# Editing a nanobody against an integrase catalytic domain-containing protein

Target, from Nephila pilipes: MAVVVALSRNRGNLKGQLTKLLSAITDEETMNIPQLEAMLQLLKKVQEKFEVLKEDYYKSASDEEYLTIEASLSEIDQEIQHLEVRIKTSINKKKLSMFKVINTVQNSEKLNSFDSSRRINPQPIPLPVFTGRLD

Starting nanobody (both chains numbered sequentially): QVQLQESGGGLVQPGGSLRLSCTASESISSFGILGWYRQISGKERELVARIFVDRDFTDYSDSVKGRFTITRDNTKNTVYLQMNSLKRGDTAVYYCNARFRRSGEIYSIWGQGTQVTVSS

Predicted structure:
Amino acid sequence: MAVVVALSRNRGNLKGQLTKLLSAITDEETMNIPQLEAMLQLLKKVQEKFEVLKEDYYKSASDEEYLTIEASLSEIDQEIQHLEVRIKTSINKKKLSMFKVINTVQNSEKLNSFDSSRRINPQPIPLPVFTGRLD
Amino acid sequence: QVQLQESGGGLVQPGGSLRLSCTASESISSFGILGWYRQISGKERELVARIFVDRDFTDYSDSVKGRFTITRDNTKNTVYLQMNSLKRGDTAVYYCNARFRRSGEIYSIWGQGTQVTVSS
Repeated sequence: MAVVVALSRNRGNLKGQLTKLLSAITDEETMNIPQLEAMLQLLKKVQEKFEVLKEDYYKSASDEEYLTIEASLSEIDQEIQHLEVRIKTSINKKKLSMFKVINTVQNSEKLNSFDSSRRINPQPIPLPVFTGRLD
Repeated sequence: QVQLQESGGGLVQPGGSLRLSCTASESISSFGILGWYRQISGKERELVARIFVDRDFTDYSDSVKGRFTITRDNTKNTVYLQMNSLKRGDTAVYYCNARFRRSGEIYSIWGQGTQVTVSS
């Protein structure tokens, strides 16, 4: 009896931590990658505590007590998984945006360098001042 | 109606092995707890092994730890009990059990049982 009450309190504490993380992620567009990675580490700690909590239910609660709260445990599992995917997706989206910017700059630099590196053969006839191909 | 069908029982010598199977009429991933129980003649049904489906957490009675292993195959809707190093005291009818909550009610569904006899 006392064990099940303590487990219920610990479950409530974990749900509170998830709600806090969910509230923080609502501003994810303003967060940088290190901040999002820190949130992912906090979520992993919550997940570890939740796995311990579930093991305690398996060992200490009767089957009927466990089955009574099983839906709540499943909901917490789903919330953790959903939040993990959301954080990882935001990190990857920001990394992809940085990759696209870098590639655009590199392509512009390659085009400029190609133009400057182009060589024109000596000509027996006068060349225009602007060649379009030179560099 | 959920139905469970056990198989794999039989006569075996001490030290031998058997593998019990339990096939369910629906996906076993939808159950909360899957287990094997046994009834030794003249005694009440007792837990042998169970698995909490959400993380495959397994629990064994002390009398079978290290000798029996519960596993499952979701693609076959089947729960297994691998029984090694069998002893005469393991002679019993073995029952598959599924426990779950649906629509606010807790259900406990049993198979018909399969006889395991350990004798020389």

All structures and effects on binding described here come from computation, not experiment.

## Tyrosine in place of Phe52, lysine in place of Arg55

How does the binder respond to these two CDR2 edits?

Result: The mutant underperforms the starting design in silico. Originally, Phe52 rests against target Tyr58 and Tyr66, and Arg55 forms salt bridges with target Glu51 and Asp77. The mutant cannot be placed reliably on the target, so its contacts offer no explanation. The starting design remains the baseline.

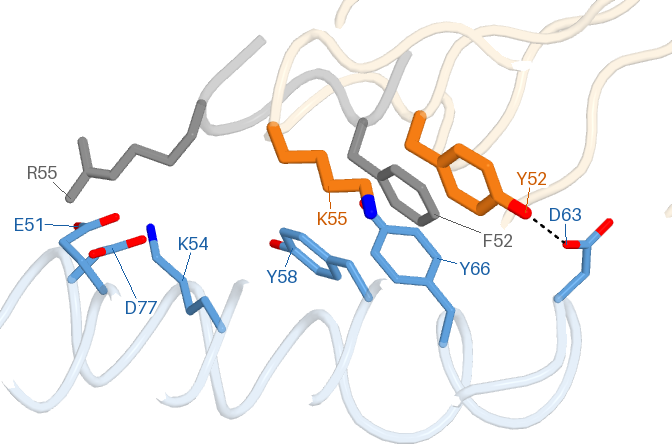
Tyrosine in place of Phe52 and lysine in place of Arg55, with old side chains gray, new ones orange, and target residues including Glu51, Tyr58, Tyr66 and Asp77 blue. Each close-up shows one of several predicted models, with close polar atoms joined by dashes; the text goes by what most predictions agree on, which may be fewer bonds.

## Lysine in place of Arg99 and of Arg101

What follows from exchanging these positive side chains in the binder's CDR3?

Result: Predicted affinity is higher, and both edits enter the baseline. Lys99 keeps arginine's salt bridge to target Asp63. Arg101 hydrogen-bonds to the backbone of target Thr68, whereas Lys101 only grazes Leu67 and Thr68. These contacts do not explain the gain.

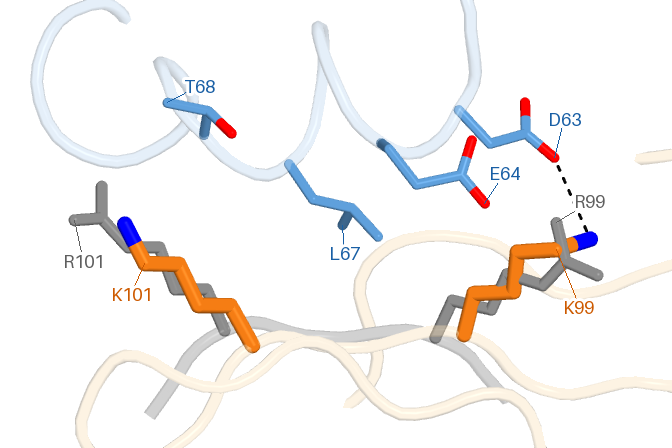
Lysine in place of Arg99 and Arg101, with target Asp63, Leu67 and Thr68.

## Isoleucine in place of Lys101

Does a branched hydrocarbon suit this CDR3 position of the binder?

Result: The mutant underperforms heavily in silico and is dropped. No dependable binding arrangement emerges. Although Lys101 meets target Leu67 and Thr68 only lightly, its flexibility or charge may matter.

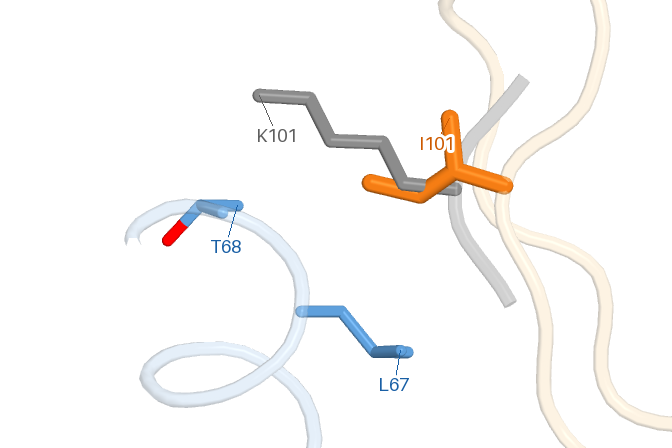
Isoleucine in place of Lys101, with target Leu67 and Thr68.

## Tryptophan in place of Asp54, valine in place of Arg55

What happens when the binder's CDR2 trades two charges for hydrophobic groups?

Result: This mutant outperforms the baseline in silico and replaces it. Asp54 has a salt bridge to target Lys54 and hydrogen bonds to Tyr58 and Tyr66, but lies near the like-charged Asp77. Arg55 pairs with target Glu51 and Asp77, but is similarly close to Lys54.

Trp54 instead spreads across target Lys54, Glu70, Leu73, Ser74 and Asp77, while Val55 leans on Tyr58. Elsewhere, binder Ile33 loses touch with target Tyr66, and binder Phe57 with target Glu55. Broad packing and relief from repulsion probably outweigh the lost bonds, though the two edits cannot be credited separately.

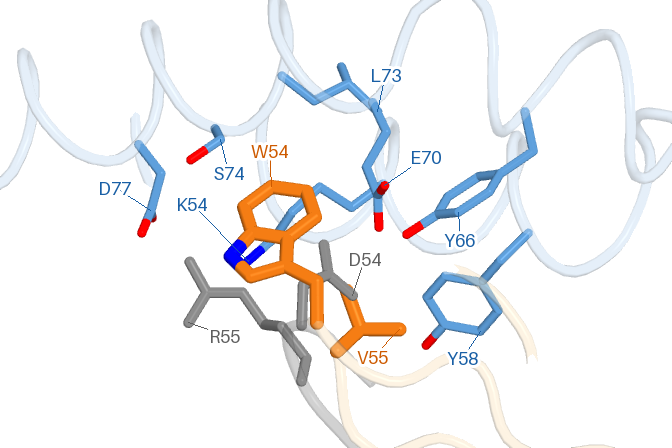
Tryptophan in place of Asp54 and valine in place of Arg55, with target Lys54, Tyr58, Glu70, Leu73, Ser74 and Asp77.

## Arginine in place of Trp54, valine in place of Lys101

How does the binder fare with a charge added to CDR2 and one removed from CDR3?

Result: Predicted affinity is much lower, so the baseline stands. Arg54 makes a salt bridge to target Glu70 but abandons the rest of tryptophan's patch. Lys101, which in the current baseline hydrogen-bonds to the target's Thr68 backbone, gives way to a valine touching Leu67. Binder Phe57 and Ile106 also lose contact with target Lys59 and Leu67, respectively. Either edit could be responsible.

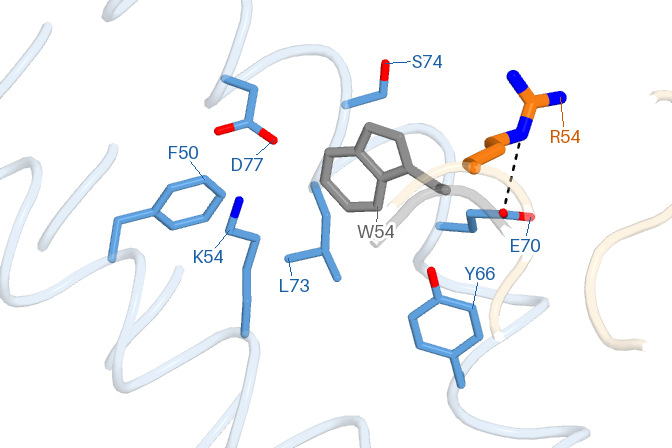
Arginine in place of Trp54, with target Lys54, Glu70, Leu73, Ser74 and Asp77.

## Aspartate in place of Arg50

What does reversing this charge in the binder's CDR2 do?

Result: The mutant falls far below the baseline in silico and is discarded. Arg50 forms a salt bridge with target Asp63. The mutant's placement is uncertain, but aspartate would presumably turn that attraction into repulsion.

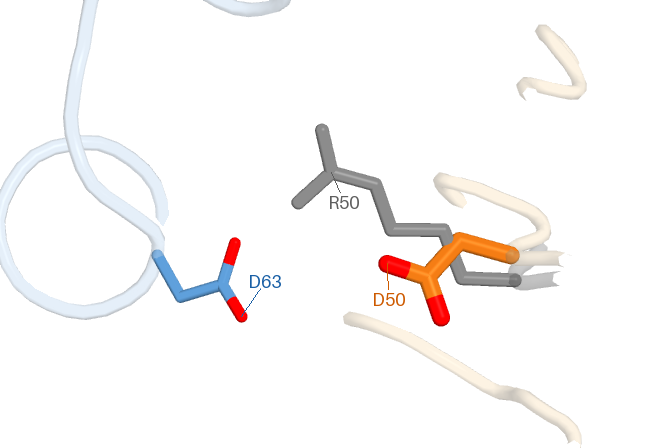
Aspartate in place of Arg50, with target Asp63.

## Glutamine in place of Gly32, methionine in place of Trp54

What comes of enlarging a binder residue in CDR1 while slimming one in CDR2?

Result: Predicted affinity drops sharply, and neither edit is kept. Gly32 merely brushes target Leu67 and Glu70; glutamine presses against both and hydrogen-bonds to Glu70. Met54, however, reaches only Glu70 and Ser74, and binder Phe57 loses target Lys59. Lost packing may outweigh the new bond, although glutamine's own effect is unknown.

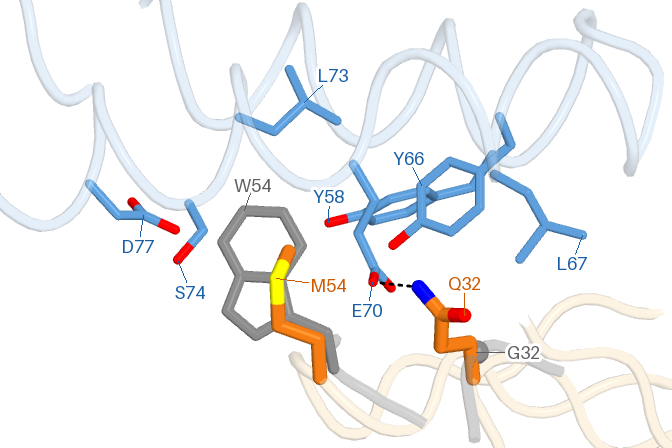
Glutamine in place of Gly32 and methionine in place of Trp54, with target Leu67, Glu70, Leu73, Ser74 and Asp77.

## Valine in place of Ile33, asparagine in place of Arg50

How do shorter side chains at these CDR1 and CDR2 positions affect the binder?

Result: The mutant underperforms by a wide margin in silico, leaving the baseline unchanged. Ile33 sits against target Asp63 and Leu67, and Arg50 pairs with Asp63. No trustworthy complex is predicted. Neutral asparagine cannot form the salt bridge, a plausible cause, but the shorter valine may contribute.

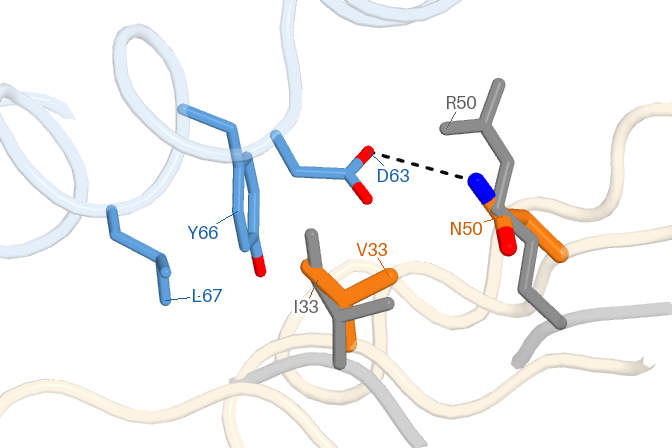
Valine in place of Ile33 and asparagine in place of Arg50, with target Asp63, Tyr66 and Leu67.

## Isoleucine in place of Phe100, asparagine in place of Ile106

What is the effect of this pair of edits in the binder's CDR3?

Result: Predicted affinity is far lower, and the pair is set aside. Position 100 only skims target Leu67 with either side chain. Ile106 nestles against target Glu64 and Leu67; asparagine still meets Leu67 and hydrogen-bonds to the Glu64 backbone. A polar amide may be a poor partner for leucine, or losing Phe100 may alter the loop's shape.

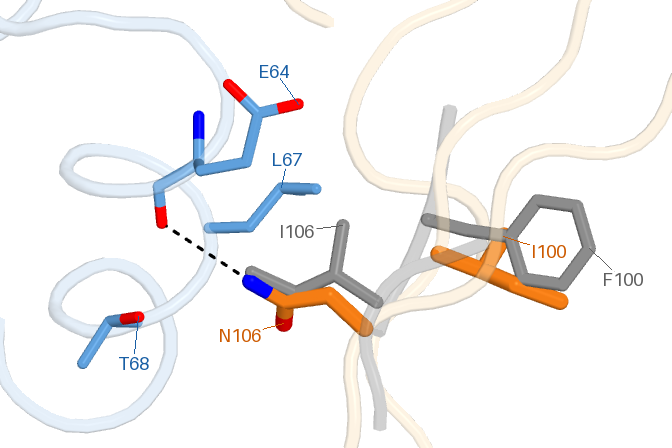
Isoleucine in place of Phe100 and asparagine in place of Ile106, with target Glu64, Leu67 and Thr68.

## Valine in place of Phe52

How does a smaller hydrophobic residue serve here in the binder's CDR2?

Result: The mutant outperforms in silico and becomes the baseline. Valine keeps phenylalanine's contacts with target Tyr58 and Tyr66, and binder Arg50 gains a hydrogen bond to the Tyr58 backbone. Removing the ring may let the loop settle more closely against the helix.

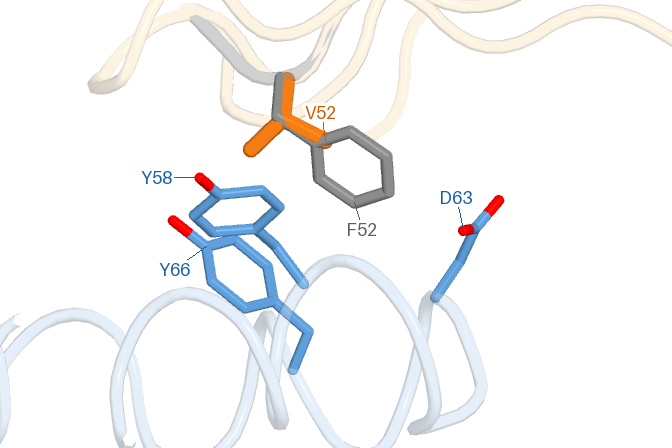
Valine in place of Phe52, with target Tyr58, Asp63 and Tyr66.

## Tryptophan in place of Val55

What does a second, adjacent tryptophan do in the binder's CDR2?

Result: Predicted affinity falls steeply, so Val55 stays. Valine touches target Tyr58, whereas tryptophan lies against Lys54 and Tyr66. Binder Arg50 gains further contact with target Tyr58, and binder Phe57 regains target Glu55. These added contacts do not account for the loss; the bulky ring may strain the fit.

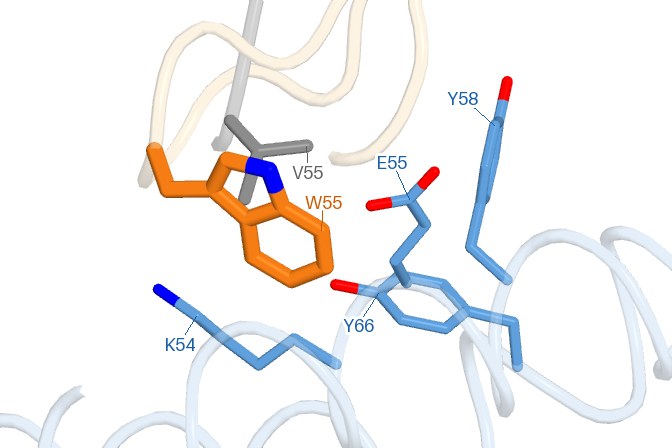
Tryptophan in place of Val55, with target Lys54, Glu55, Tyr58 and Tyr66.

## Arginine in place of Trp54, valine in place of Lys101, with Val52 present

How does this pair behave now that the binder carries Val52?

Result: It again underperforms severely in silico and is not adopted. Arg54 trades broad packing for a salt bridge to target Glu70, and Val101 trades the Thr68 backbone bond for contact with Leu67. This time no contacts are lost elsewhere, which points toward the edited positions themselves.

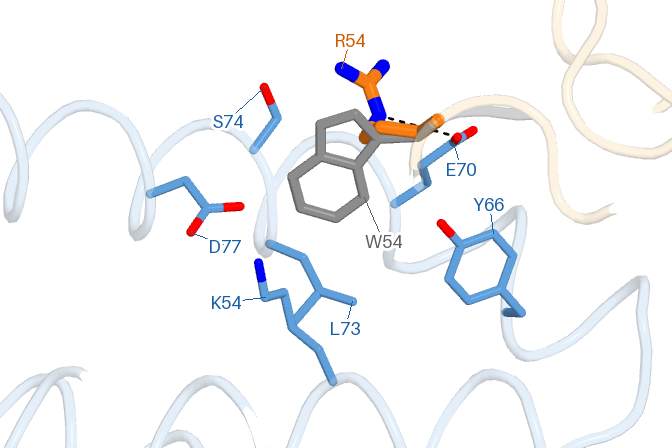
Arginine in place of Trp54, with target Lys54, Glu70, Leu73, Ser74 and Asp77.

## Phenylalanine in place of Trp54

How does a smaller aromatic compare at this binder position?

Result: Predicted affinity is lower, and Trp54 is retained. Phenylalanine touches target Glu70 and Ser74 but misses Lys54, Leu73 and Asp77. This lone edit suggests that the reach of tryptophan's fused rings matters beyond simply being aromatic.

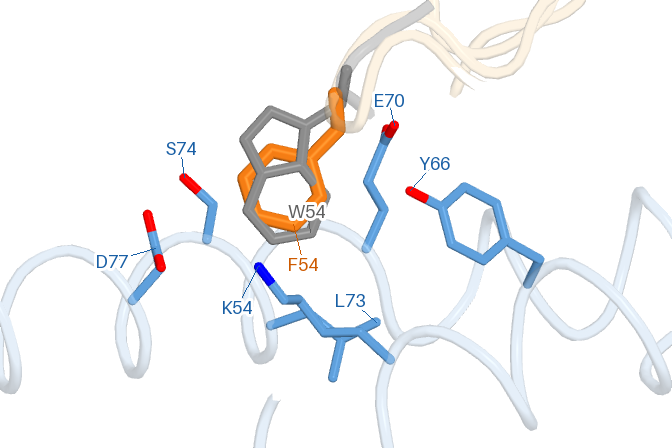
Phenylalanine in place of Trp54, with target Lys54, Glu70, Leu73, Ser74 and Asp77.

## Tyrosine in place of Val52, valine in place of Trp54

What if the binder's CDR2 carries its aromatic group at position 52 instead of 54?

Result: The mutant underperforms greatly in silico, and the baseline holds. Tyr52 meets the same target residues as valine, Tyr58 and Tyr66, while Val54 reaches only Glu70 and Ser74. Binder Lys101 also loses its bond to the target's Thr68 backbone. Reduced coverage at 54 and extra bulk at 52 may both contribute.

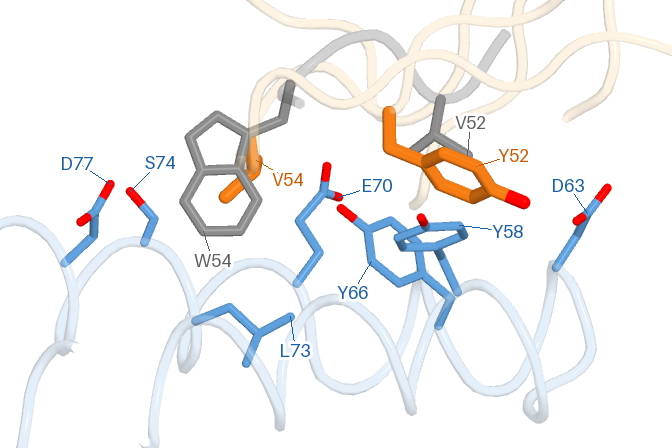
Tyrosine in place of Val52 and valine in place of Trp54, with target Tyr58, Tyr66, Glu70, Leu73 and Ser74.

## Arginine in place of Trp54, tyrosine in place of Phe57

How does the binder fare with these two more polar CDR2 residues?

Result: Predicted affinity is lower, so neither is carried forward. Arg54 offers only its salt bridge to target Glu70, while Tyr57 preserves phenylalanine's contacts with Tyr58 and Lys59. Losing tryptophan is the likelier cause. The setback is milder than with Arg54 and Val101, hinting that Val101 has its own cost or that Tyr57 partly compensates.

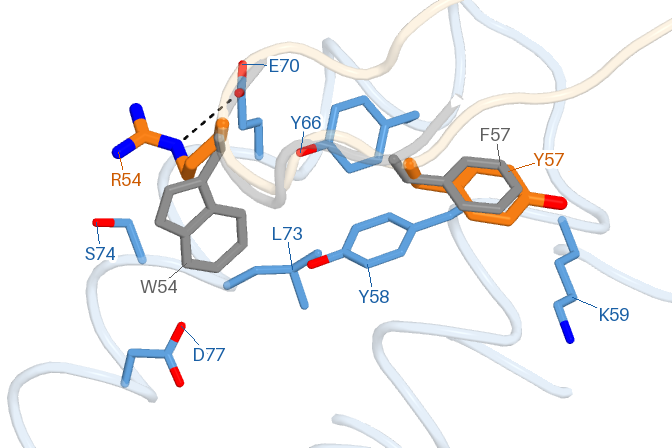
Arginine in place of Trp54 and tyrosine in place of Phe57, with target Tyr58, Lys59, Glu70, Leu73 and Ser74.

## Valine in place of Lys99

What follows from making this CDR3 residue of the binder short and neutral?

Result: Predicted affinity is much lower, and lysine stays. The mutant yields no reliable binding geometry. Both arginine and lysine here form a salt bridge with target Asp63, so a long, positive side chain appears important.

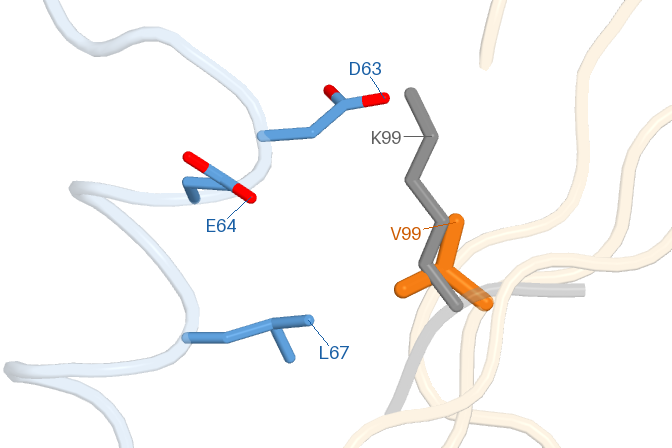
Valine in place of Lys99, with target Asp63, Glu64 and Leu67.

## Leucine in place of Phe57

How does an aliphatic side chain compare with this ring in the binder's CDR2?

Result: The mutant underperforms markedly in silico and is not kept. Leucine holds on to target Tyr58 but loses Lys59. Phenylalanine and tyrosine both reach the two residues, suggesting that a flat ring spans them better.

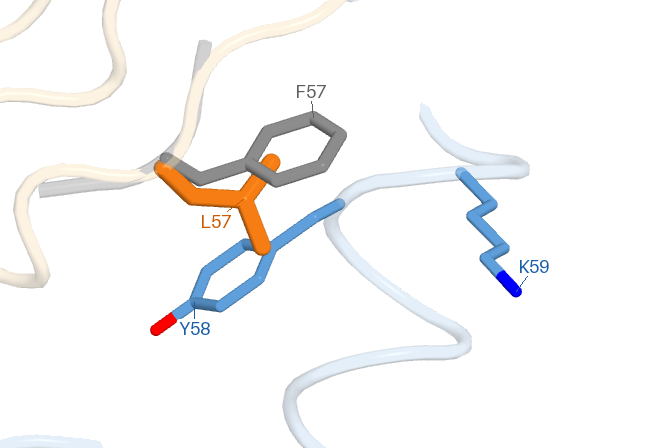
Leucine in place of Phe57, with target Tyr58 and Lys59.

## Leucine in place of Ile106

Does the branching of this CDR3 side chain matter to the binder?

Result: Predicted affinity is essentially unchanged, and the baseline keeps Ile106. Both isomers rest against target Glu64 and Leu67, so hydrophobic character may count for more than exact shape.

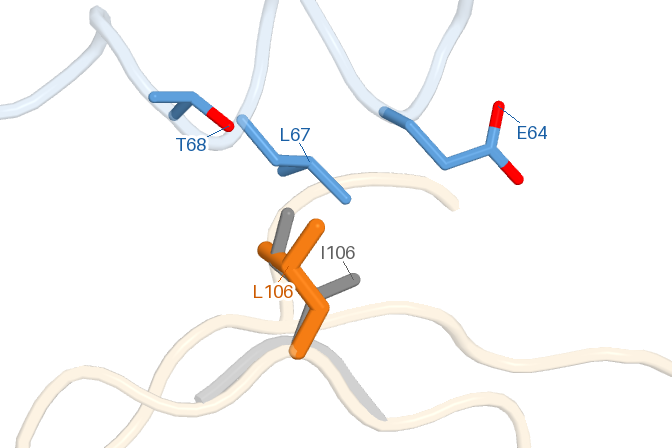
Leucine in place of Ile106, with target Glu64, Leu67 and Thr68.

## The best design and what the target favors

The best design carries valine in place of Phe52 and Arg55, tryptophan in place of Asp54, and lysine in place of Arg99 and Arg101. It far outperforms the starting nanobody in silico, though its modelled interface is only moderately certain.

Final sequence: QVQLQESGGGLVQPGGSLRLSCTASESISSFGILGWYRQISGKERELVARIVVWVDFTDYSDSVKGRFTITRDNTKNTVYLQMNSLKRGDTAVYYCNAKFKRSGEIYSIWGQGTQVTVSS

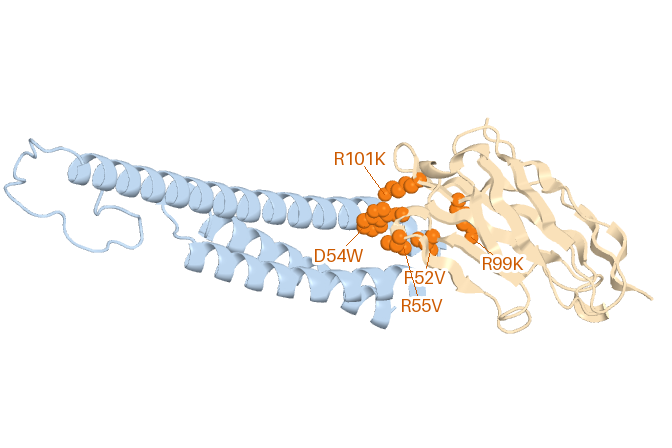
The whole final complex, with the target pale blue, the binder pale orange and side chains that differ from the start as orange spheres.

On this helical surface, the predictions favor long, positive side chains at binder positions 50 and 99, both paired with target Asp63. They favor tryptophan at 54, covering the target from Glu70 to Asp77 along with Lys54. Around target Tyr58, they prefer compact valines at binder positions 52 and 55 and an aromatic ring at 57 that also reaches target Lys59. Beside target Leu67, the best design keeps Ile33 and Ile106, with leucine an equal alternative at 106, while its Lys101 bonds to the target's Thr68 backbone.

The predictions argue against removing the binder's positive charges at 50, 99 or 101, shrinking Trp54, putting tryptophan at 55, or exchanging the ring at 57 for leucine. Tyrosine at 52 and asparagine at 106 also look unpromising, although each appears only alongside another edit.